Target, an SCP2 domain-containing protein: MKLAFASAAWVDEARRVLEDLVSTRGEAGRKFSVCERFTTAPTDVAPSGTAAWHFRIDGKSVTVGAGEIGDADVQITADYRATLPAARLVYTREILAARATQRAAAPPPGIKGDMTKAPPYLVELHNRLALVTV

Starting nanobody binder, numbered sequentially along the chain: QVQLQESGGGLVQAGGSLRLSCAASGTTFIIFLMGWYRQAPGKERELVAGIFFNGSTIYADSVKSRFTISRDNAKNTVYLQMNSLKPEDTAVYYCAADLNYYDGYFYWGQGTQVTVSS

Backbone model:
Amino acid sequence: MKLAFASAAWVDEARRVLEDLVSTRGEAGRKFSVCERFTTAPTDVAPSGTAAWHFRIDGKSVTVGAGEIGDADVQITADYRATLPAARLVYTREILAARATQRAAAPPPGIKGDMTKAPPYLVELHNRLALVTV
Amino acid sequence: QVQLQESGGGLVQAGGSLRLSCAASGTTFIIFLMGWYRQAPGKERELVAGIFFNGSTIYADSVKSRFTISRDNAKNTVYLQMNSLKPEDTAVYYCAADLNYYDGYFYWGQGTQVTVSS
């Protein structure tokens, strides 16, 4: 039961996870949105060659969709293949220890925006998605 | 462009303390995960401690009761308080960071030398 990174099925799972996290841990008044673009994506993931998705958190509700949005608080652009190892990585002590010999990643992603309002539960979002990502 | 700059290393007697700092520059946003690794002469680099943006921490067993990692999110700075230092703590200490909360690219600083004399 593995899902191709940033595919339509993957975005559907991200929606399910986010809806769960936001409904149980969301805070009134917290608004935060992210848009992510992954270039050089396989054509079976994104026919255009760019896979994109986004989410908007508003208190205890969230909307999630495929494609770009122009007004997200944080805009991320990264290479699809360069991102896969991190997207599949569950953050545990054993995995962080294993990264000690990892060389620096390829050129960093383009990140624009302000992460200071990021909800604390996004670590769990990452880890839950990493378990099902190929 | 984000850069990681370590400071606070030096020579210290066994039983002493040092506080390392790592400042991330080139961004005004909170870095998802910051941490410390170390490499002793002739050994592979190993995890010391990590701290997520939400304050959750991970420690290597060898340092757990003696070292404390903390962060100041307003300054994008991570700290490593090292107490009860032993000669085996002698190493180059590297700051590391993931910028993204789920797609992280992993960055290394240049390292700062810590030498613990007996």

All structures and binding effects described here are computed predictions, and none has been measured.

## Mutant 1: Y101R and D103G

Do Y101R and D103G, both in the binder's CDR3, sacrifice predicted binding strength?

Prediction: No, strength improves, and this mutant becomes the working design.

Binder Tyr101 rests against target Met115. Arginine instead forms a salt bridge with target Glu36 and hydrogen bonds to His126 and, through the backbone, Tyr91. Binder position 103 only grazes the target before and after, so the new charge pairing is the likelier cause, although neither replacement is tested alone.

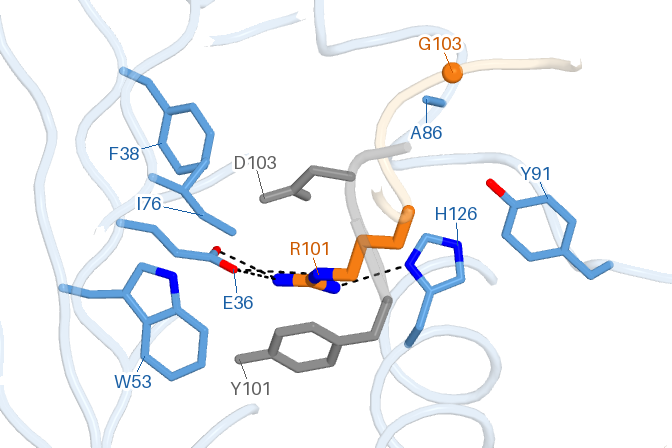
Y101R and D103G, with old side chains in gray, new in orange, and target residues including Glu36, Tyr91 and His126 in blue. Only one of the repeated predictions is pictured each time, with dashes for its possible hydrogen bonds; the text goes by what most predictions agree on, which may be fewer bonds.

## Mutant 2: F53W, Y102D and Y105F

Are F53W in CDR2 and Y102D and Y105F in CDR3 expected to make the binder stickier?

Prediction: No, it is likely far less sticky, so the working design stays.

Binder Phe53 lies against target Met115, Ala118 and Val123, binder Tyr102 hydrogen bonds to target Glu36, and binder Tyr105 makes little contact. The mutant cannot be placed reliably on the target, leaving its contacts unknown. Aspartate might repel Glu36, or tryptophan might be too bulky, but both are conjecture.

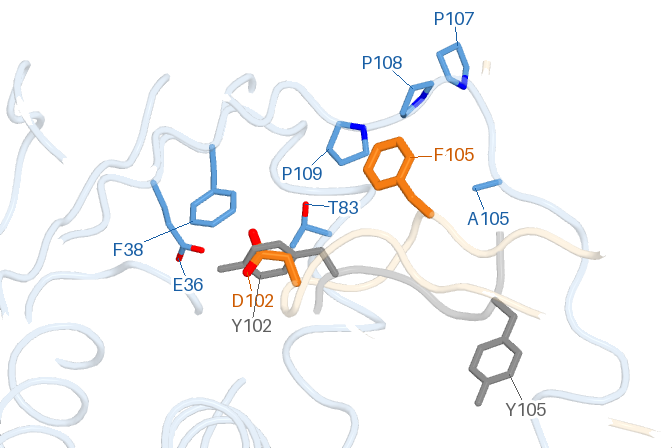
Y102D and Y105F, with target Glu36, Phe38, Thr83 and Pro109.

## Mutant 3: N100F

Consider N100F in CDR3. Does it raise, lower or preserve predicted binding?

Prediction: It raises it greatly, and the replacement is carried forward.

Binder Asn100 sits against target Pro109 and Ile111, whereas phenylalanine reaches Ile76 and Met115. A large nonpolar ring probably suits these hydrophobic neighbors better than an amide does. Binder Phe53 also gains contact with target Pro119, Pro120 and Leu122.

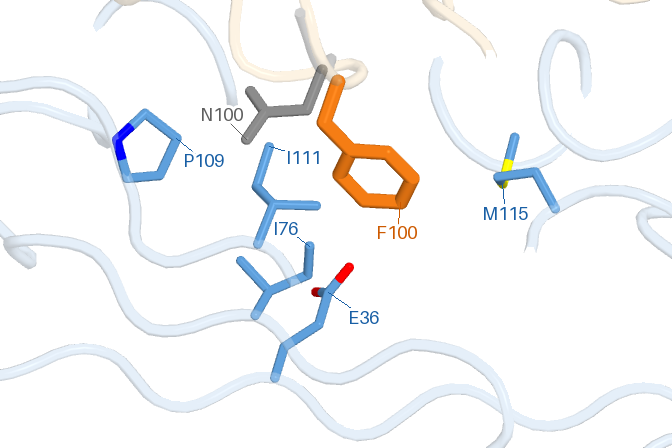
N100F, with target Ile76, Pro109, Ile111 and Met115.

## Mutant 4: F100L

If F100L were made at the same position, would predicted binding suffer?

Prediction: Yes, severely, and the working design keeps Phe100.

Leucine still touches target Ile76 but trades Met115 for Pro109 and Ile111. Binder Phe29 loses target Val74 and Gly113, and binder Phe53 loses Met115. Hydrophobicity alone seems insufficient here, and the ring's size or flatness may help seat the neighboring loops.

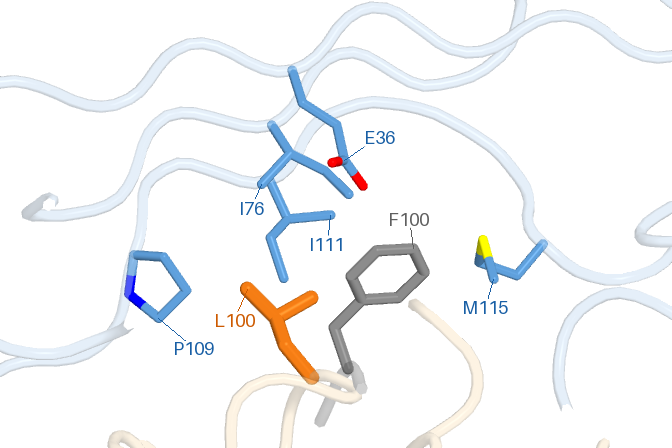
F100L, with target Ile76, Pro109, Ile111 and Met115.

## Mutant 5: F32W and N54D

Does the mutant with F32W in CDR1 and N54D in CDR2 gain or lose predicted affinity?

Prediction: It loses affinity and is set aside.

Tryptophan keeps binder Phe32's contacts with target Tyr91 and Val123 and adds Leu122 and His126. Aspartate touches target Pro120 and Val123 but lacks binder Asn54's hydrogen bond to the Pro120 backbone. Exchanging a hydrogen bond donor for a charge beside nonpolar residues may be costly, though the two replacements cannot be judged separately here.

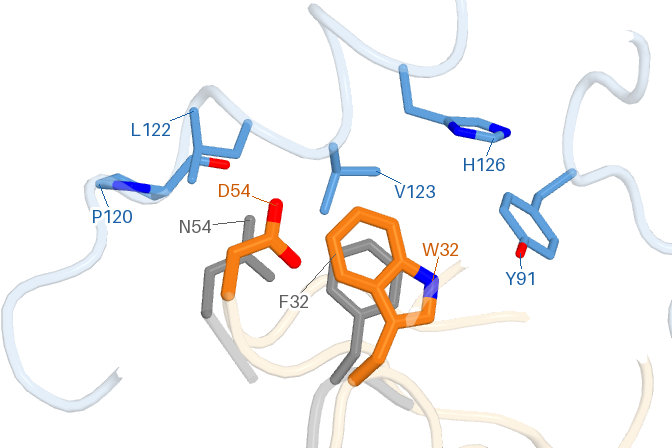
F32W and N54D, with target Tyr91, Pro120, Leu122 and Val123.

## Mutant 6: N54D and Y102G

What consequence do N54D in CDR2 and Y102G in CDR3 have for predicted binding?

Prediction: Essentially none, and the working design is retained.

Binder position 54 again loses its hydrogen bond to target Pro120. Glycine gives up binder Tyr102's hydrogen bond to target Glu36 and its packing against Phe5, Phe38, Thr83 and Ala87. New contacts may compensate: binder Asp98, Phe100 and Arg101 now meet target Tyr91, His126 and Phe5, respectively. Even a well-connected side chain can apparently be dispensable.

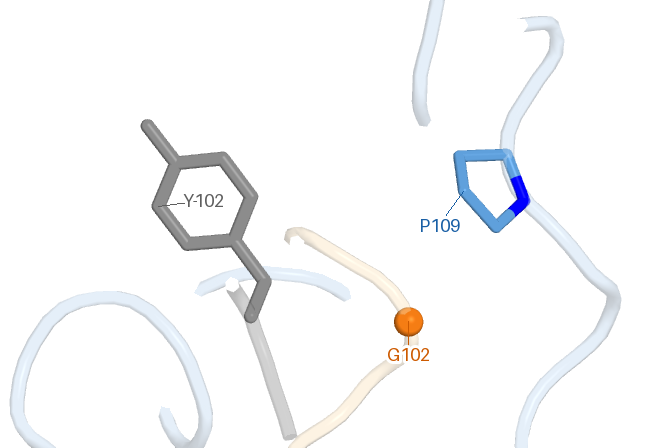
Y102G beside target Pro109, with the old binder superimposed on the new pose.

## Mutant 7: D98R

Does D98R in CDR3 sacrifice predicted binding strength?

Prediction: Yes, a great deal of it, so the binder keeps Asp98.

The aspartate forms a salt bridge with target Arg99. Arginine loses that bridge and leans on target Tyr91, while the whole binder shifts and its Phe29 and Leu33 lose contacts. Turning an attractive charge pair into a repulsive one is the probable cause.

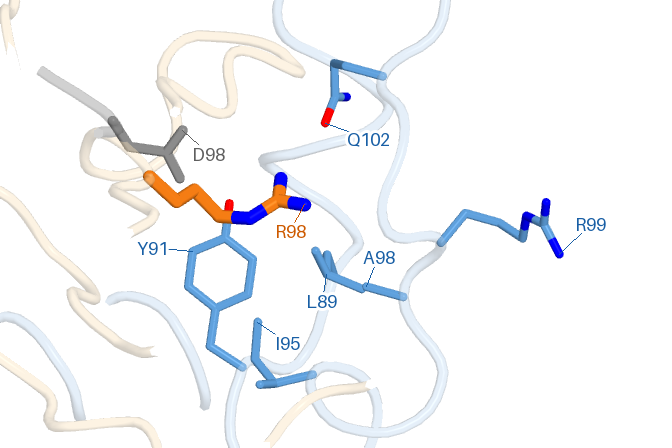
D98R, with target Tyr91, Ile95 and Arg99.

## Mutant 8: Y102V

Is Y102V in CDR3 expected to make the binder stickier?

Prediction: No, it is likely less sticky, and the replacement is dropped.

Valine touches target Pro109 in place of the tyrosine's site around Glu36 and Phe38. Backbone hydrogen bonds from binder Arg101 to target Tyr91 and from binder Gly103 to target Arg99 also disappear. Since glycine is tolerated in mutant 6, the trouble may lie less in the missing ring than in branched valine constraining the loop.

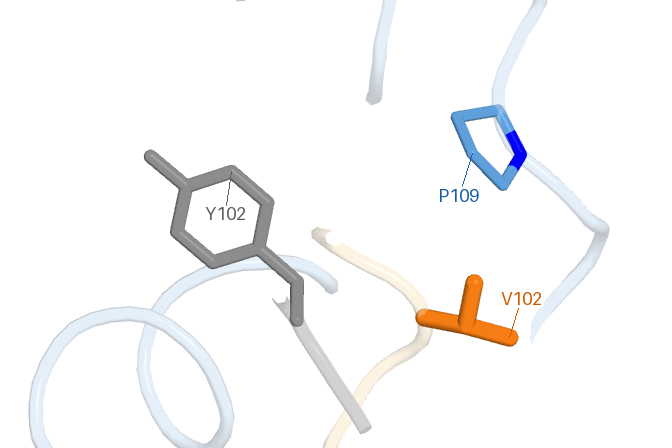
Y102V beside target Pro109, with the old binder superimposed on the new pose.

## Mutant 9: R101Y and Y105R

Consider R101Y with Y105R, both in CDR3. Do they raise, lower or preserve predicted binding?

Prediction: They lower it sharply, and neither is kept.

Binder Tyr101 still touches target His126 but lacks the salt bridge to Glu36 and the backbone hydrogen bond to Tyr91. Binder Arg105 keeps target Pro108 and loses Pro109. Net charge is unchanged, which suggests that where the arginine sits matters, although either replacement could contribute.

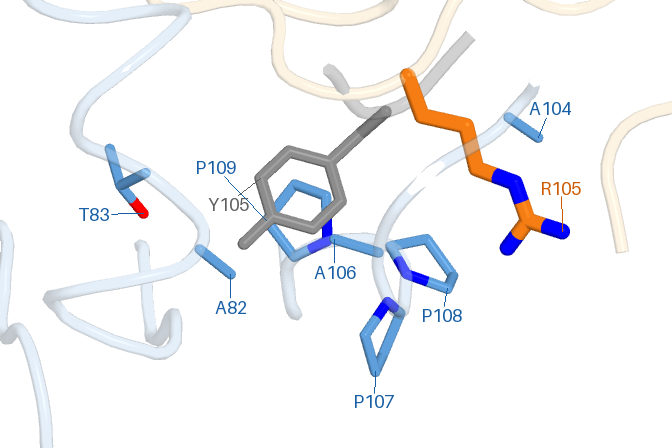
Y105R, with target Ala106, Pro108 and Pro109.

## Mutant 10: F52L, R101Y and Y105E

If F52L in CDR2 were made with R101Y and Y105E in CDR3, would predicted binding suffer?

Prediction: Yes, badly, and the working design stands.

Binder Leu52 keeps target Tyr91 but no longer reaches Val123, and binder Glu105 loses target Pro109. Binder Tyr101 hydrogen bonds to target Glu36, perhaps a poor substitute for a salt bridge. Every replacement gives something up, so none can take sole blame.

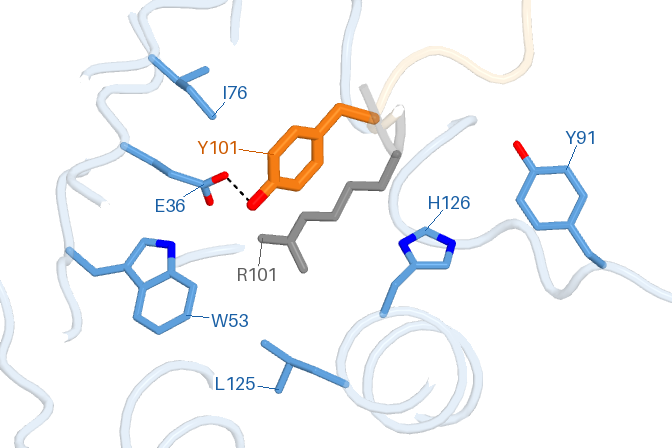
R101Y, with target Glu36, Tyr91 and His126.

## Mutant 11: L33V

Does the CDR1 mutant L33V gain or lose predicted affinity?

Prediction: It loses a great deal, so the binder keeps Leu33.

Both side chains touch target Tyr91 and Leu96, so the local contacts do not explain the drop. Farther away, binder Phe29 loses target Val74 and Gly113, and binder Phe53 loses target Met115. The shorter valine may alter how the loops sit.

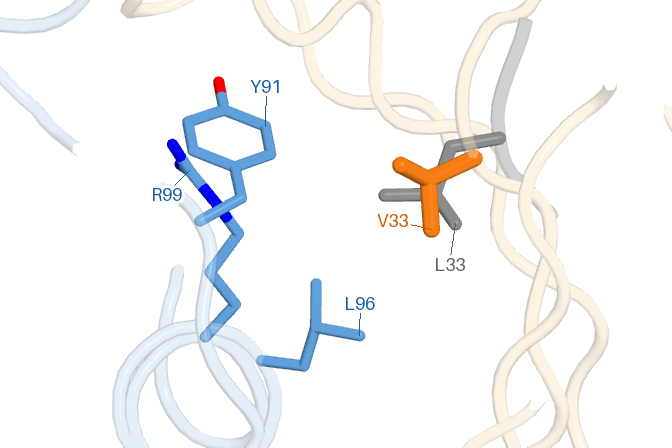
L33V, with target Tyr91, Leu96 and Arg99.

## Mutant 12: F52Y and Y102H

What consequence do F52Y in CDR2 and Y102H in CDR3 have for predicted binding?

Prediction: Binding becomes much weaker, and both are discarded.

Binder Phe52 packs against target Tyr91 and Val123, whereas tyrosine merely brushes Leu96, possibly because its hydroxyl fits poorly in the original site. Binder His102 touches target Thr83 and Pro109 but loses Glu36 and Phe38. Either replacement could account for the loss.

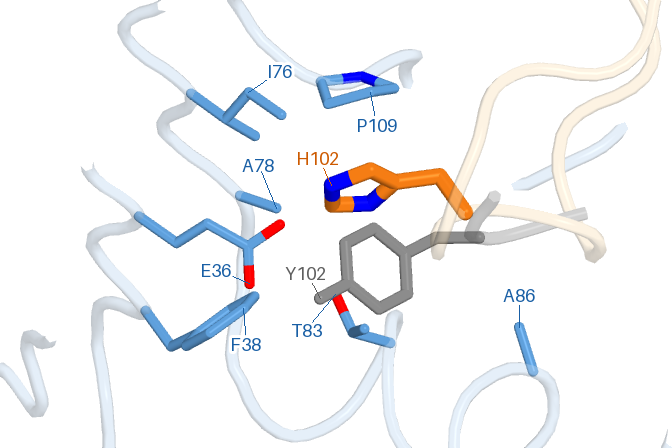
Y102H, with target Glu36, Phe38, Thr83 and Pro109.

## Mutant 13: F32V

Does F32V in CDR1 sacrifice predicted binding strength?

Prediction: Yes, heavily, and the working design is unchanged.

Valine still meets target Tyr91 and Val123, but its surroundings rearrange. Binder Phe52 loses Val123, and binder Phe29 moves from target Val74 and Gly113 to Pro109. New backbone hydrogen bonds from binder Thr28 to target Met115 and Thr116 apparently cannot make up for the missing aromatic bulk.

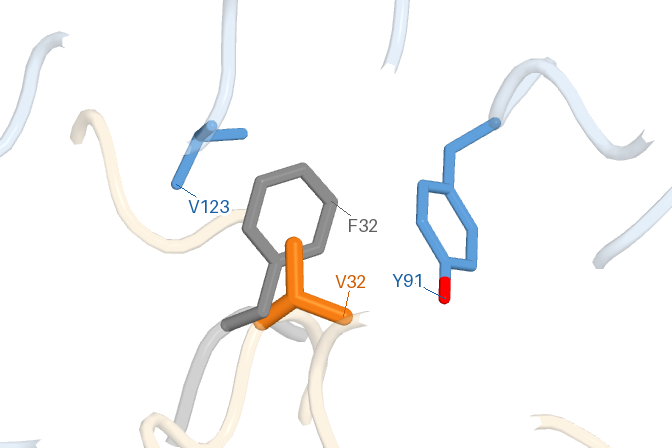
F32V beside target Tyr91 and Val123, with the old binder superimposed on the new pose.

## Mutant 14: I30M, F32W and G50L

Are I30M and F32W in CDR1, with G50L in CDR2, expected to make the binder stickier?

Prediction: Yes, it is likely stickier, and all three join the working design.

Binder Trp32 keeps the phenylalanine's contacts, hydrogen bonds to target Tyr91 and reaches Met115 and Leu122. Binder Leu50 settles against target Leu96, which glycine hardly reaches, while binder Leu33 and Leu47 lose that contact. Binder Met30 keeps target Met115 but loses Thr116. Fuller packing may explain the gain, yet F32W also appears in the unfavorable mutant 5, so credit belongs to the combination.

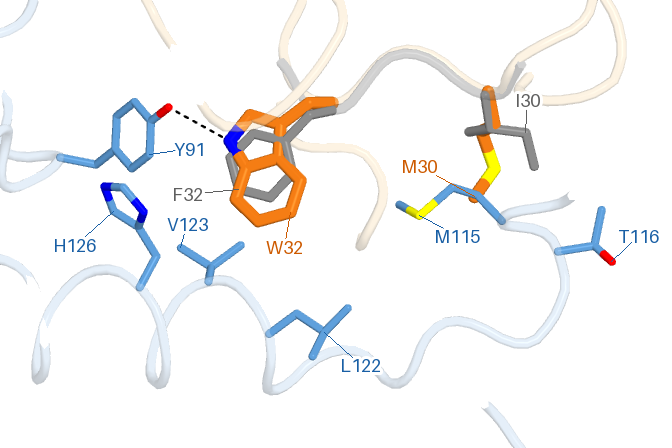
F32W and I30M, with target Tyr91, Met115, Thr116 and Leu122.

## Mutant 15: N54D and G103D

Consider N54D in CDR2 with G103D in CDR3. Do they raise, lower or preserve predicted binding?

Prediction: They lower it greatly, and neither is carried forward.

Binder Asp54 loses the hydrogen bond to the backbone of target Pro120. Binder Asp103 gives up glycine's backbone hydrogen bond to target Arg99 and lies against Pro108 and Pro109. Both new charges thus sit beside prolines that cannot pair with them, a plausible joint penalty.

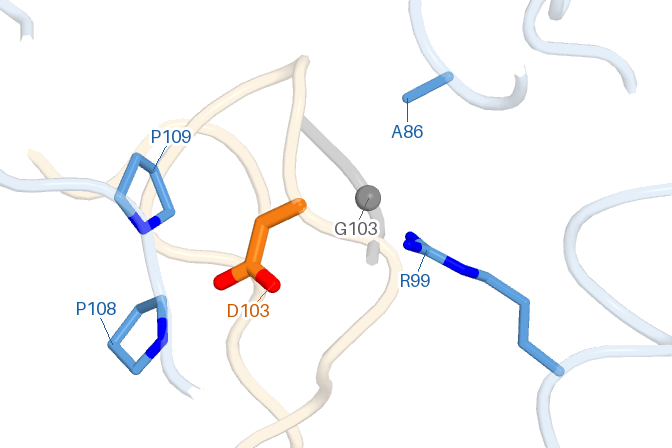
G103D, with target Arg99, Pro108 and Pro109.

## Mutant 16: F52D, Y59S and F106S

If F52D and Y59S in CDR2 were made with F106S in CDR3, would predicted binding suffer?

Prediction: Yes, severely, and the working design stays.

Binder Asp52 has no lasting contact to replace the ring's packing against target Tyr91 and Val123. Binder Ser106 only skims target Arg99, on which phenylalanine rests, and binder position 59 has little contact to lose. The binder shifts, and its Trp32 loses the hydrogen bond to Tyr91. Removing so much aromatic surface probably unseats it.

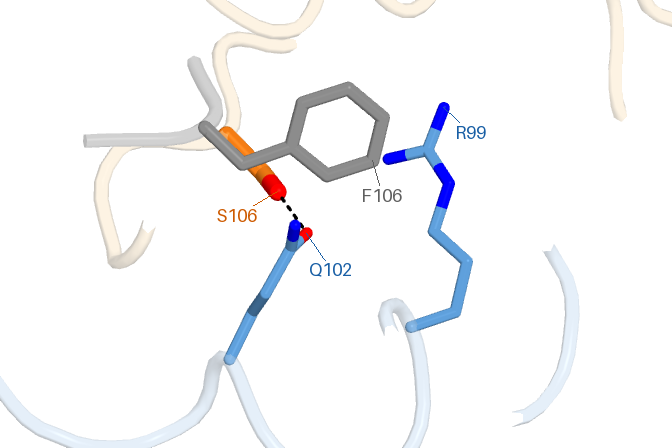
F106S, with target Arg99 and Gln102.

## Mutant 17: Y102G and G103D

Does the CDR3 mutant with Y102G and G103D gain or lose predicted affinity?

Prediction: Neither; affinity is about the same, and the working design is retained.

Binder Gly102 leaves the site around target Glu36 but makes a backbone hydrogen bond to Tyr91. Binder Asp103 trades the hydrogen bond to target Arg99 for contact with Pro109, and binder Asp98 gains a hydrogen bond to Tyr91. The contrast with mutant 15 suggests that a neighboring glycine helps the loop accommodate aspartate, though keeping binder Asn54 may also matter.

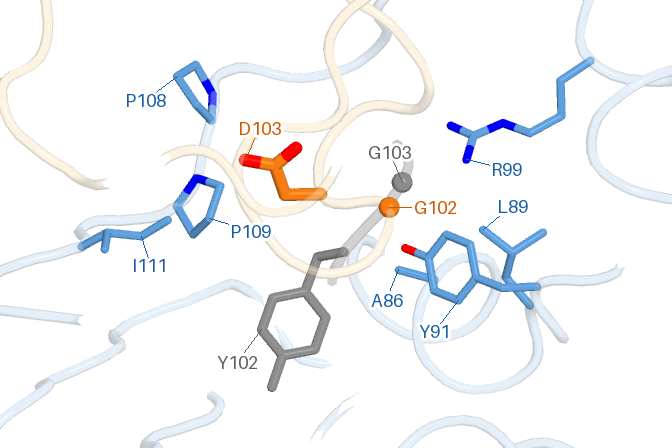
Y102G and G103D, with target Tyr91, Arg99 and Pro109.

## What the predictions favor

The best design is mutant 14, which carries I30M, F32W, G50L, N100F, Y101R and D103G. It is predicted to bind far better than the starting nanobody, with a confidently modelled interface.

Its sequence is: QVQLQESGGGLVQAGGSLRLSCAASGTTFMIWLMGWYRQAPGKERELVALIFFNGSTIYADSVKSRFTISRDNAKNTVYLQMNSLKPEDTAVYYCAADLFRYGGYFYWGQGTQVTVSS

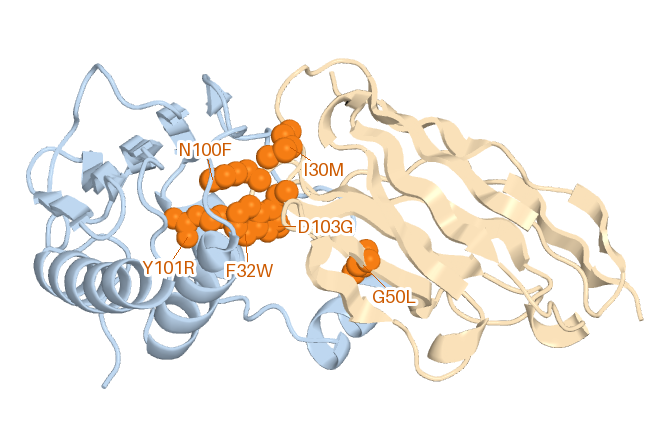
The final complex, with the target in pale blue, the binder in pale orange and side chains that differ from the start as orange spheres.

The predictions favor large aromatic side chains against the target's nonpolar surface. The clearest cases are phenylalanine at binder position 100, against target Ile76, Ile111 and Met115, and phenylalanine or tryptophan at binder position 32, against target Tyr91 and Val123. Binder Phe29, Leu33, Phe52 and Phe53 extend this packing, and Trp32 is favored in company with Met30 and Leu50.

They also favor complementary charges, with binder Asp98 facing target Arg99 and, on evidence from combined replacements, binder Arg101 facing target Glu36. Binder Asn54, Tyr102 and Gly103 supply hydrogen bonds, but each can be replaced in some combinations.

The predictions argue against reversing the charge at binder position 98, shrinking the side chains at 32, 33 or 100, placing valine at 102, or pairing aspartates at 54 and 103. Every mutant that replaces binder Phe52 also fares poorly, though none changes it alone, so that ring is best kept.